The binder covered a stretch of the chemotaxis protein CheW made of β-strands, neighbouring loops and a short piece of helix. This surface offered both exposed backbone for hydrogen bonding and nonpolar side chains to rest against.

Target sequence: MLFLLFEIGSTRYCIEASQVVEVTPLLCLRTLPFAPPYVSGLMNYRGGIVPVIDLSVLLGQKPSRPFFSTRIVLVHFRGADKGTHILGLMAEKATETISRQEEDFKTTGIAIGEARFLGKVVSDERGMIQRLETGQMLPESVQRLLFADTREAV

Starting minibinder, 65 residues: DKDKKKGIIVPFIRYVSPEDLKKYLKRVKKLGALKVEILPDGDNYLVIAYYMFKSYDDIELFPAQ

Predicted starting complex, target first:
Amino acid sequence: MLFLLFEIGSTRYCIEASQVVEVTPLLCLRTLPFAPPYVSGLMNYRGGIVPVIDLSVLLGQKPSRPFFSTRIVLVHFRGADKGTHILGLMAEKATETISRQEEDFKTTGIAIGEARFLGKVVSDERGMIQRLETGQMLPESVQRLLFADTREAV
Amino acid sequence: DKDKKKGIIVPFIRYVSPEDLKKYLKRVKKLGALKVEILPDGDNYLVIAYYMFKSYDDIELFPAQ
């Protein structure tokens, strides 16, 4: 299985490549008032409106800086409404890949319910890589805020 | 026209089905990609296309495909 690698702070993360739509440079975002702090804003992607999550903030860190290496990883997101959406993830250095098998990943023993989007882990010579479960990133109430009446933009 | 070394090399990544691969590769070539990496993933492909830009401002004007 192919995985896209990226960084938040000094920690490496991965997502399954099949969940990726596209990786774009950091673009100007329209702010969304009353959204949780980890919602960085909205972007126009091919005429559709896509919400963008700042993974640094989601992980309890400072907001992402607008570095040249800062990217938006666009992923498929299956919502609680059973609809398919596109979600943007702001992260660093989203340009490397690894190939791993499902059995290479191990559970971390992290408490259930506090960080459900933090999945299993794998290691290489540089240390740990943590898999993110993108479908577990957003509470249902946030999903309703971000995806209501905007599944398809003109 | 003289010096391709003056610039910023930026990768663009897209996950592409086998049906769309030829069309997408033709488009990245038309847009002037310097290098293209094609990574198989099951029946699909992760395509990494590298472009050269003079500045970050030029990147924002580049069509995302």
């Amino acid at each position: 299985m192919l995985f896209l690698l990226f960084e938040i702070g000094s920690t490496r993360y991965c997502i399954e490549a099949s969940q990726v739509v596209e990786v774009t440079p950091l673009l100007c975002l329209r702010t969304l008032p009353f959204a949780p702090p980890y919602v960085s804003g909205l972007m126009n992607y091919r005429g559709g409106i896509v919400p963008v999550i700042d993974l640094s903030v989601l992980l309890g860190q400072k907001p992402s800086r607008p570095f040249f290496s800062t990217r938006i990883v666009l992923v498929h997101f299956r919502g609680a409404d059973k609809g398919t959406h596109i979600l943007g993830l702001m992260a660093e250095k989203a340009t490397e890949t690894i190939s791993r098998q499902e059995e290479d990943f191990k559970t971390t023993g992290i408490a259930i319910g506090e960080a459900r989007f933090l999945g299993k882990v794998v290691s290489d010579e540089r240390g740990m890589i943590q898999r993110l479960e993108t479908g577990q990133m957003l509470p249902e109430s946030v999903q309703r805020l971000l995806f209501a009446d905007t599944r398809e933009a003109v | 026209d003289k010096d391709k070394k003056k610039g910023i090399i930026v990768p663009f990544i897209r996950y592409v089905s086998p049906e769309d691969l030829k069309k997408y590769l033709k488009r990245v070539k038309k847009l002037g990609a310097l290098k293209v990496e094609i990574l198989p993933d099951g029946d699909n492909y992760l395509v990494i296309a590298y472009y050269m830009f003079k500045s970050y401002d030029d990147i924002e004007l580049f069509p995302a495909q």

At the outset, the binder's first strand paired with target Val21 and Val23, its second and third strands covered target Leu2, and its second helix lay against target Pro25 and Phe68. Every structure and outcome here reflects a computed prediction rather than a laboratory measurement. Each variant was made from, and compared with, the baseline, meaning the best design up to that point.

## Variant 1: position 46

The mutation p.Leu46Glu was predicted to be strongly deleterious. Leu46, in the binder's third strand, had rested against target Leu2, and with glutamate no reliable binding arrangement emerged. A charge was probably poorly tolerated at this nonpolar contact.

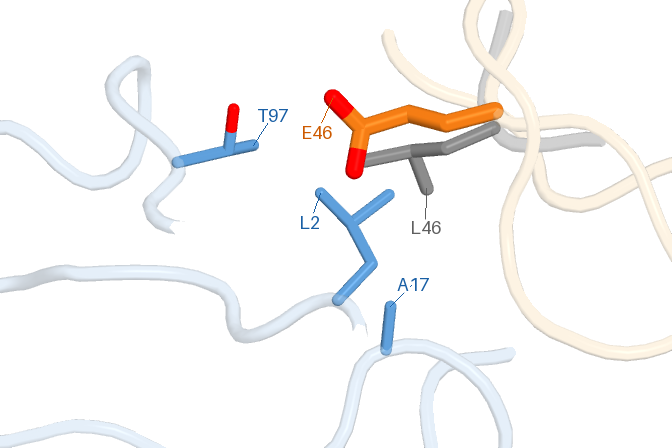
Binder p.Leu46Glu, overlaid on the earlier pose, with the old side chain gray, the new one orange, and target Leu2, Ala17 and Thr97 blue. The close-ups each come from a single predicted structure, whose polar contacts are dashed; the text goes by what most predictions agree on, which may be fewer bonds.

## Variant 2: positions 10 and 56

Together, p.Val10Glu/p.Tyr56Gln were predicted to be beneficial and became the baseline. In the binder's first strand, Val10 had touched target Phe68, whereas Glu10 met target Pro25 and formed a salt bridge with target Arg71. In the second helix, Gln56 kept the tyrosine's contact with target Phe68 but lost its hydrogen bond to the backbone of target Leu26. The charge pair may have outweighed that loss, though neither mutation was tested alone.

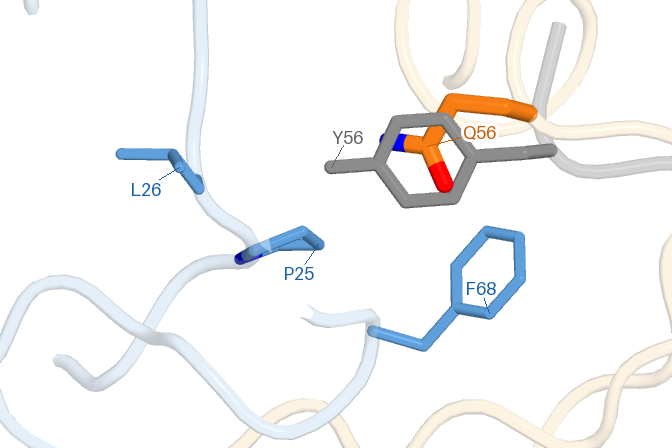
Binder p.Tyr56Gln beside target Pro25, Leu26 and Phe68.

## Variant 3: position 63

The prediction for p.Pro63Val was strongly beneficial, and it was carried forward. Proline, in the binder's second helix, had made no lasting contact. Valine nestled against target Thr24, Leu27 and Tyr45 and formed a backbone hydrogen bond with target Arg46. Unlike proline, valine has a backbone NH and no constraining ring, which plausibly helped this segment settle.

Elsewhere, binder Phe12 reached target Thr24, while binder Gln56 and Glu60 bonded to the backbones of target Leu26 and Cys28, respectively. In exchange, binder Pro11 and Leu39 left target Thr95 and Thr97, and binder Tyr15 lost its backbone bond to target Val21.

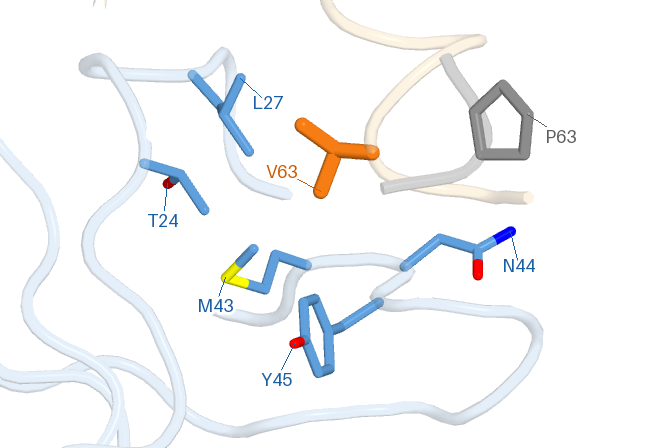
Binder p.Pro63Val, with the old binder overlaid on the new pose, among target Thr24, Leu27, Met43, Asn44 and Tyr45.

## Variant 4: position 59

Introducing p.Ile59Asn was predicted to be strongly deleterious. Both side chains touched target Pro25 from the second helix, but binder Glu60 lost its bond to target Cys28, and binder Ala64 lost contacts with target Asn44 and Gly47. The contacts surrendered in variant 3 returned without compensating. A small polar amide probably anchored the helix less well than isoleucine.

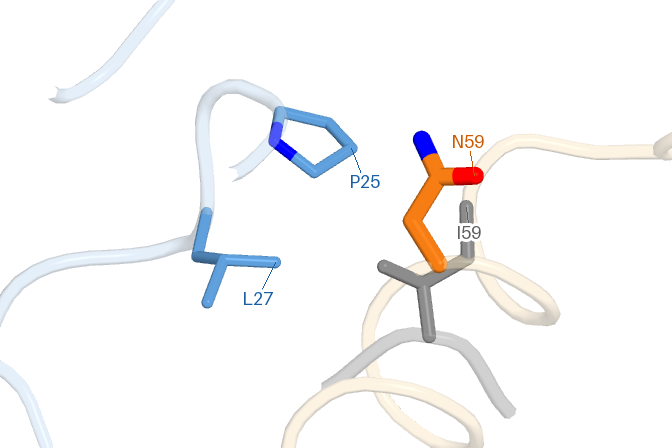
Binder p.Ile59Asn near target Pro25 and Leu27.

## Variant 5: position 59

At the same site, p.Ile59Tyr was predicted to be deleterious. Tyrosine stayed against target Pro25 and hydrogen-bonded to the backbone of target Leu26, but binder Gln56 lost its own bond there. The ring may have preserved more nonpolar contact than asparagine while fitting less neatly than isoleucine.

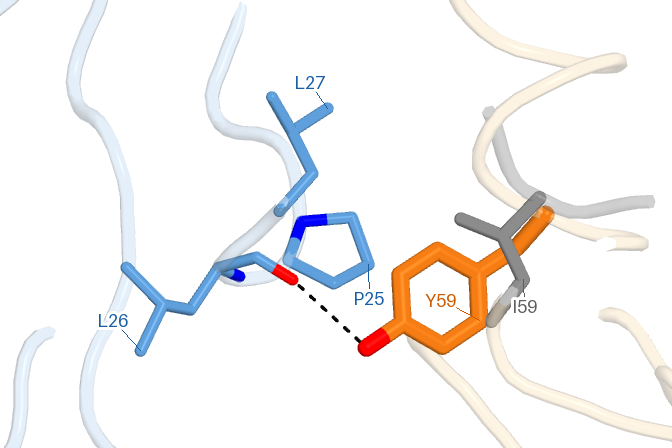
Binder p.Ile59Tyr with target Pro25, Leu26 and Leu27.

## Variant 6: positions 14 and 60

A strongly deleterious effect was predicted for p.Arg14Leu/p.Glu60Leu. In the binder's first strand, Arg14 had only grazed target Val21 and Glu22, and leucine settled against the latter. Binder Leu60 kept contact with target Leu27 but lost target Cys28, whose backbone a leucine side chain cannot hydrogen-bond. That loss was a plausible cause, though the mutations were not separated.

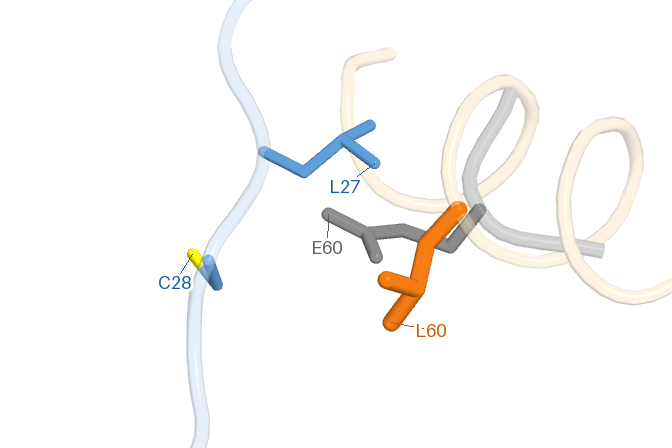
Binder p.Glu60Leu beside target Leu27 and Cys28.

## Variant 7: position 63

The mutation p.Val63Asn was predicted to be highly deleterious. Asparagine still touched target Leu27 and bonded to the backbone of target Asn44, but gave up target Thr24, Tyr45 and Arg46. Binder Ala64 also slipped off target Asn44, while binder Tyr15 regained its bond to target Val21. The added hydrogen bonds apparently could not replace valine's nonpolar fit.

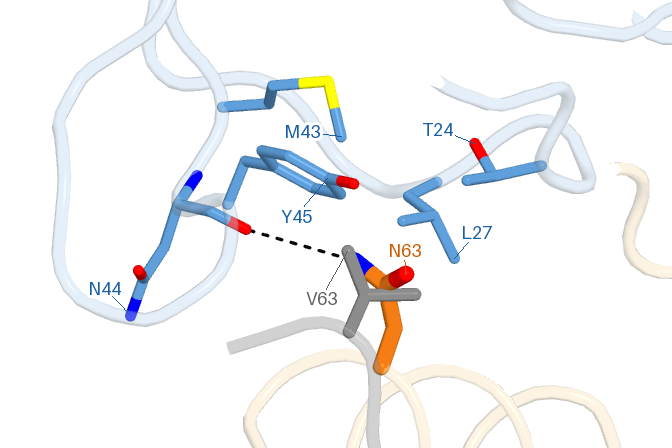
Binder p.Val63Asn among target Thr24, Leu27, Met43, Asn44 and Tyr45.

## Variant 8: position 12

For p.Phe12Leu the prediction was neutral, and the baseline stayed unchanged. This first-strand residue kept its contact with target Pro25 and lost the one with target Thr24, suggesting that a smaller hydrophobic side chain was sufficient.

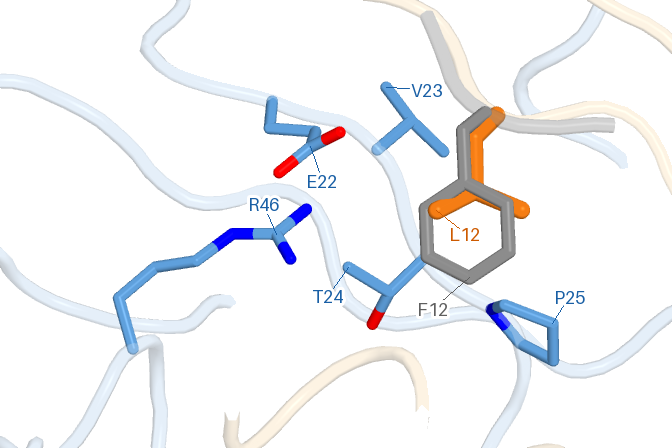
Binder p.Phe12Leu with target Glu22, Val23, Thr24, Pro25 and Arg46.

## Variant 9: position 64

The mutation p.Ala64Val was predicted to be neutral and was not kept. At the end of the binder's second helix, both residues touched target Asn44 and made backbone hydrogen bonds with target Arg46 and Gly47. Because those bonds used the main chain, modest extra bulk probably mattered little.

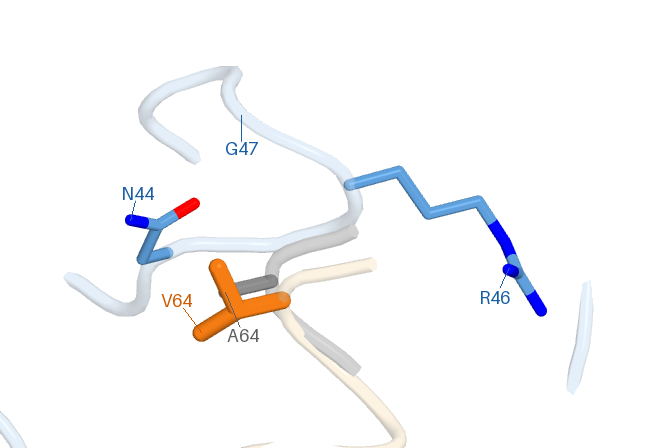
Binder p.Ala64Val near target Asn44, Arg46 and Gly47.

## Variant 10: positions 15 and 64

In combination, p.Tyr15Ser/p.Ala64Ser were predicted to be strongly deleterious. Binder Tyr15, in the first strand, had leaned on Ala17 and Ser18 of the target helix, which serine scarcely reached. Binder Ser64 retained alanine's contacts, and binder Phe12 gained one with target Glu22. Losing the aromatic ring was the likelier cause, although it was not isolated.

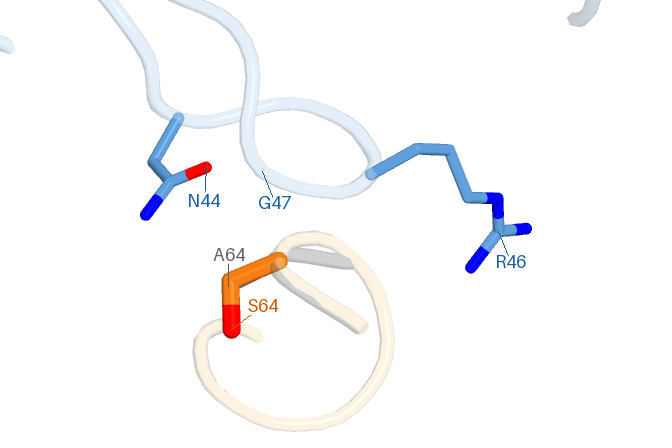
Binder p.Ala64Ser beside target Asn44, Arg46 and Gly47.

## Variant 11: positions 14 and 64

The pair p.Arg14Lys/p.Ala64Pro was predicted to be highly deleterious. Binder Lys14 sat near target Arg46, bringing like charges together. Binder Pro64 lost the backbone bonds to target Arg46 and Gly47, and neighbouring Val63 let go of target Tyr45 and Arg46. Binder Phe12 also left target Thr24, although contacts with target Val21 and Thr97 returned. Both repulsion and proline's missing NH could have contributed.

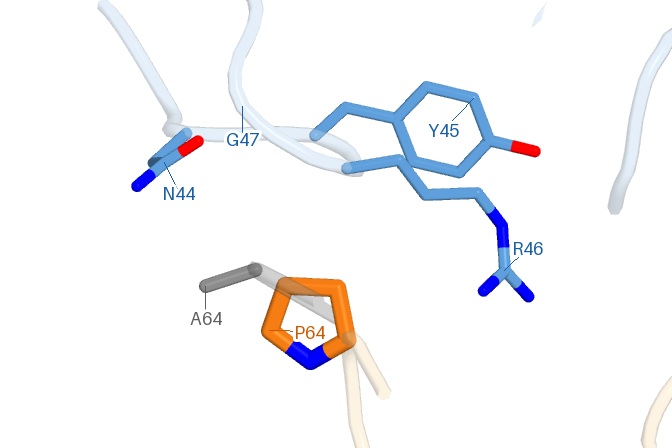
Binder p.Ala64Pro with target Asn44, Tyr45, Arg46 and Gly47.

## Variant 12: positions 60 and 63

With p.Glu60Arg/p.Val63Asp, the predicted effect was strongly deleterious. Binder Arg60 lost target Cys28 and only brushed target Leu27, while binder Asp63 held no stable contact. The interface shifted, shedding contacts with target Thr24, Pro25 and Leu26 and recovering earlier ones with target Val21, Phe68 and Thr95. Burying aspartate in valine's largely nonpolar site was probably costly, but arginine may have shared the blame.

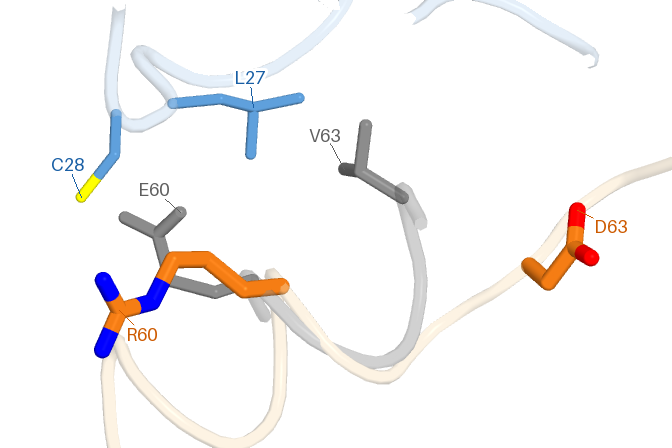
Binder p.Glu60Arg/p.Val63Asp, with the old binder overlaid on the new pose, near target Leu27 and Cys28.

## Variant 13: positions 56 and 60

A deleterious outcome was predicted for p.Gln56Ile/p.Glu60Ile. Binder Ile56 made no persistent contact, binder Ile60 merely skimmed target Leu27, and binder Ala64 left target Asn44. Isoleucine side chains cannot form the former hydrogen bonds to the backbones of target Leu26 and Cys28, so this loop seemed to prefer polar partners here.

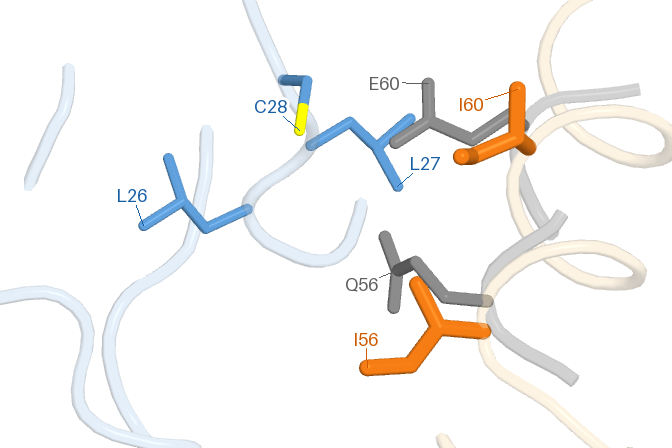
Binder p.Gln56Ile/p.Glu60Ile alongside target Leu26, Leu27 and Cys28.

## Variant 14: position 39

The mutation p.Leu39Asn was predicted to be neutral and was not adopted. Leucine, in the binder's second strand, had lain against target Leu2, which asparagine hardly reached. This contact appeared dispensable, perhaps because binder Asp41 and Leu46 also covered that residue.

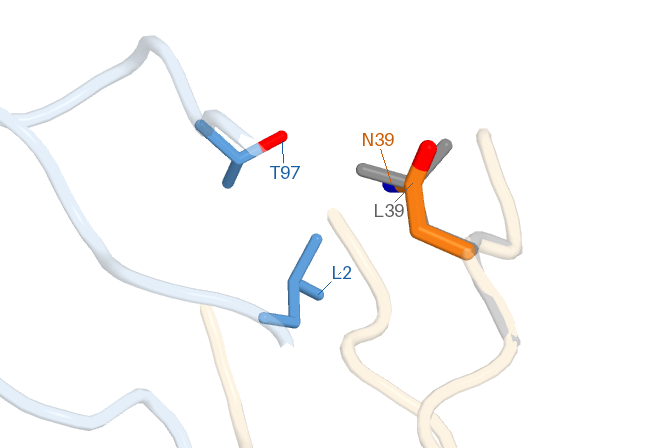
Binder p.Leu39Asn near target Leu2 and Thr97.

## Variant 15: position 10

Removing a charge with p.Glu10Gln was predicted to be neutral, so glutamate stayed. Glutamine kept the contact with target Pro25 and added one with target Phe68. The salt bridge to target Arg71 seen in variant 2 was no longer evident in the baseline, which may explain why the charge mattered little.

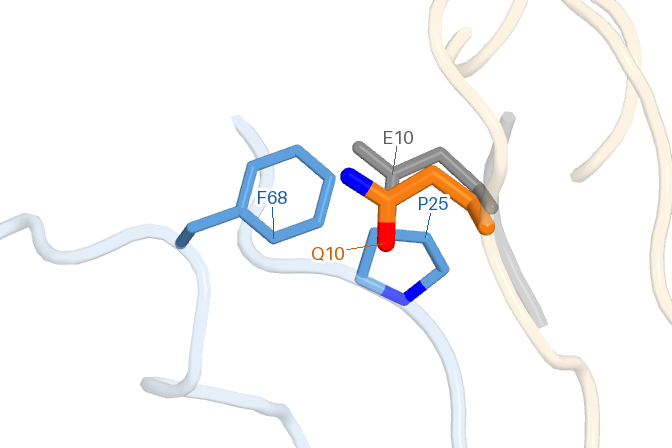
Binder p.Glu10Gln beside target Pro25 and Phe68.

## Variant 16: position 13

A neutral effect was predicted for p.Ile13Trp, leaving the baseline in place. Tryptophan preserved this first-strand residue's contact and backbone bond with target Val23, and also reached target Leu4, Thr95, Glu96 and Thr97. The contacts did not explain why the wider coverage brought no gain.

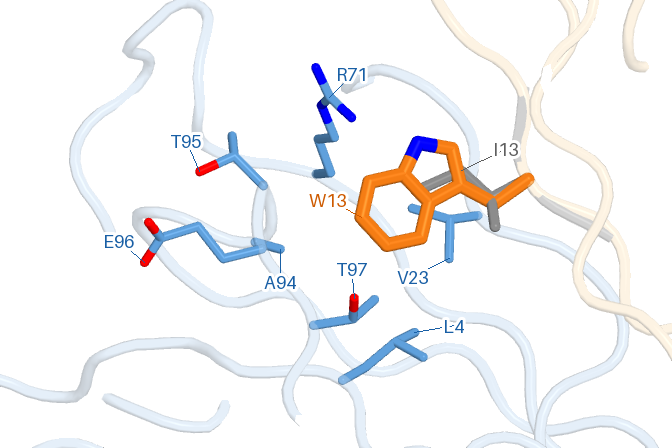
Binder p.Ile13Trp among target Leu4, Val23, Arg71, Ala94, Thr95, Glu96 and Thr97.

## Variant 17: positions 14 and 41

Jointly, p.Arg14Lys/p.Asp41Glu were predicted to be strongly deleterious. In the binder's second strand, Asp41 had touched target Met1 and Leu2 and hydrogen-bonded to the latter's backbone. Glutamate kept only the Leu2 contact, without the bond, and binder Leu39 drew away from that residue. Meanwhile, binder Lys14 bonded to the backbone of target Val21, and binder Ile59 reached target Leu27. Glutamate's extra methylene may have spoiled the geometry, but lysine could not be excluded, since every variant replacing binder Arg14 fared badly.

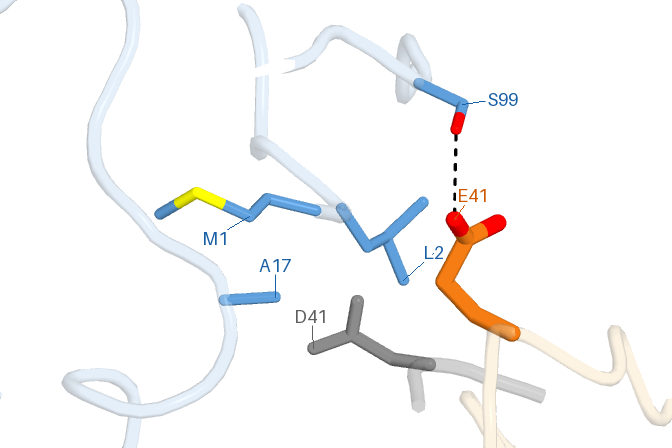
Binder p.Asp41Glu with target Met1, Leu2, Ala17 and Ser99.

## The resulting design

The best design was variant 3, carrying p.Val10Glu/p.Tyr56Gln/p.Pro63Val. Together these mutations were predicted to be strongly beneficial relative to the start, and the interface was modelled with confidence.

Final sequence: DKDKKKGIIEPFIRYVSPEDLKKYLKRVKKLGALKVEILPDGDNYLVIAYYMFKSQDDIELFVAQ

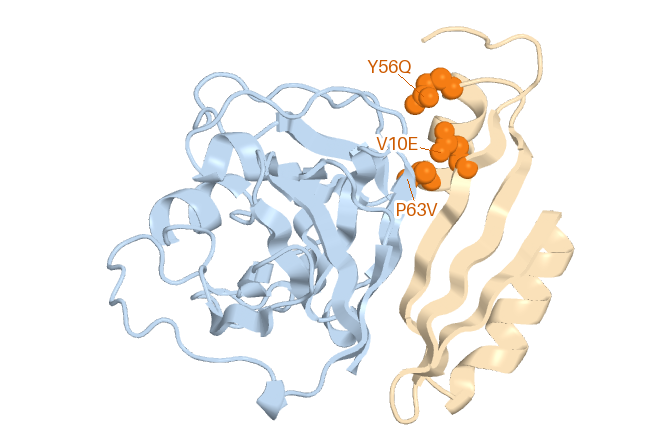
The final complex, with the target pale blue, the binder pale orange, and side chains that differ from the start as orange spheres.

On this surface of CheW, the predictions favored a binder whose second helix combined nonpolar packing with hydrogen bonds to the target backbone. Aliphatic side chains suited binder position 59, against target Pro25, and position 63, against target Thr24, Leu27 and Tyr45. Binder position 64 accepted alanine or valine, with its backbone free to bond to target Arg46 and Gly47. On the binder's sheet, Leu46 covered target Leu2, while positions 12 and 13 tolerated other hydrophobic residues, the latter keeping its strand pairing with target Val23.

Less certainly, since the evidence came from paired mutations, the predictions favored binder Gln56 and Glu60 for bonding to the target loop at Leu26 and Cys28, binder Tyr15 against the target helix, and the short binder Asp41 beside target Leu2. They disfavored a negative charge at binder position 46, asparagine or tyrosine at 59, and proline or polar residues at 63, and they suggested caution over proline at 64 or replacing Arg14. Extra contacts alone did not ensure a better prediction.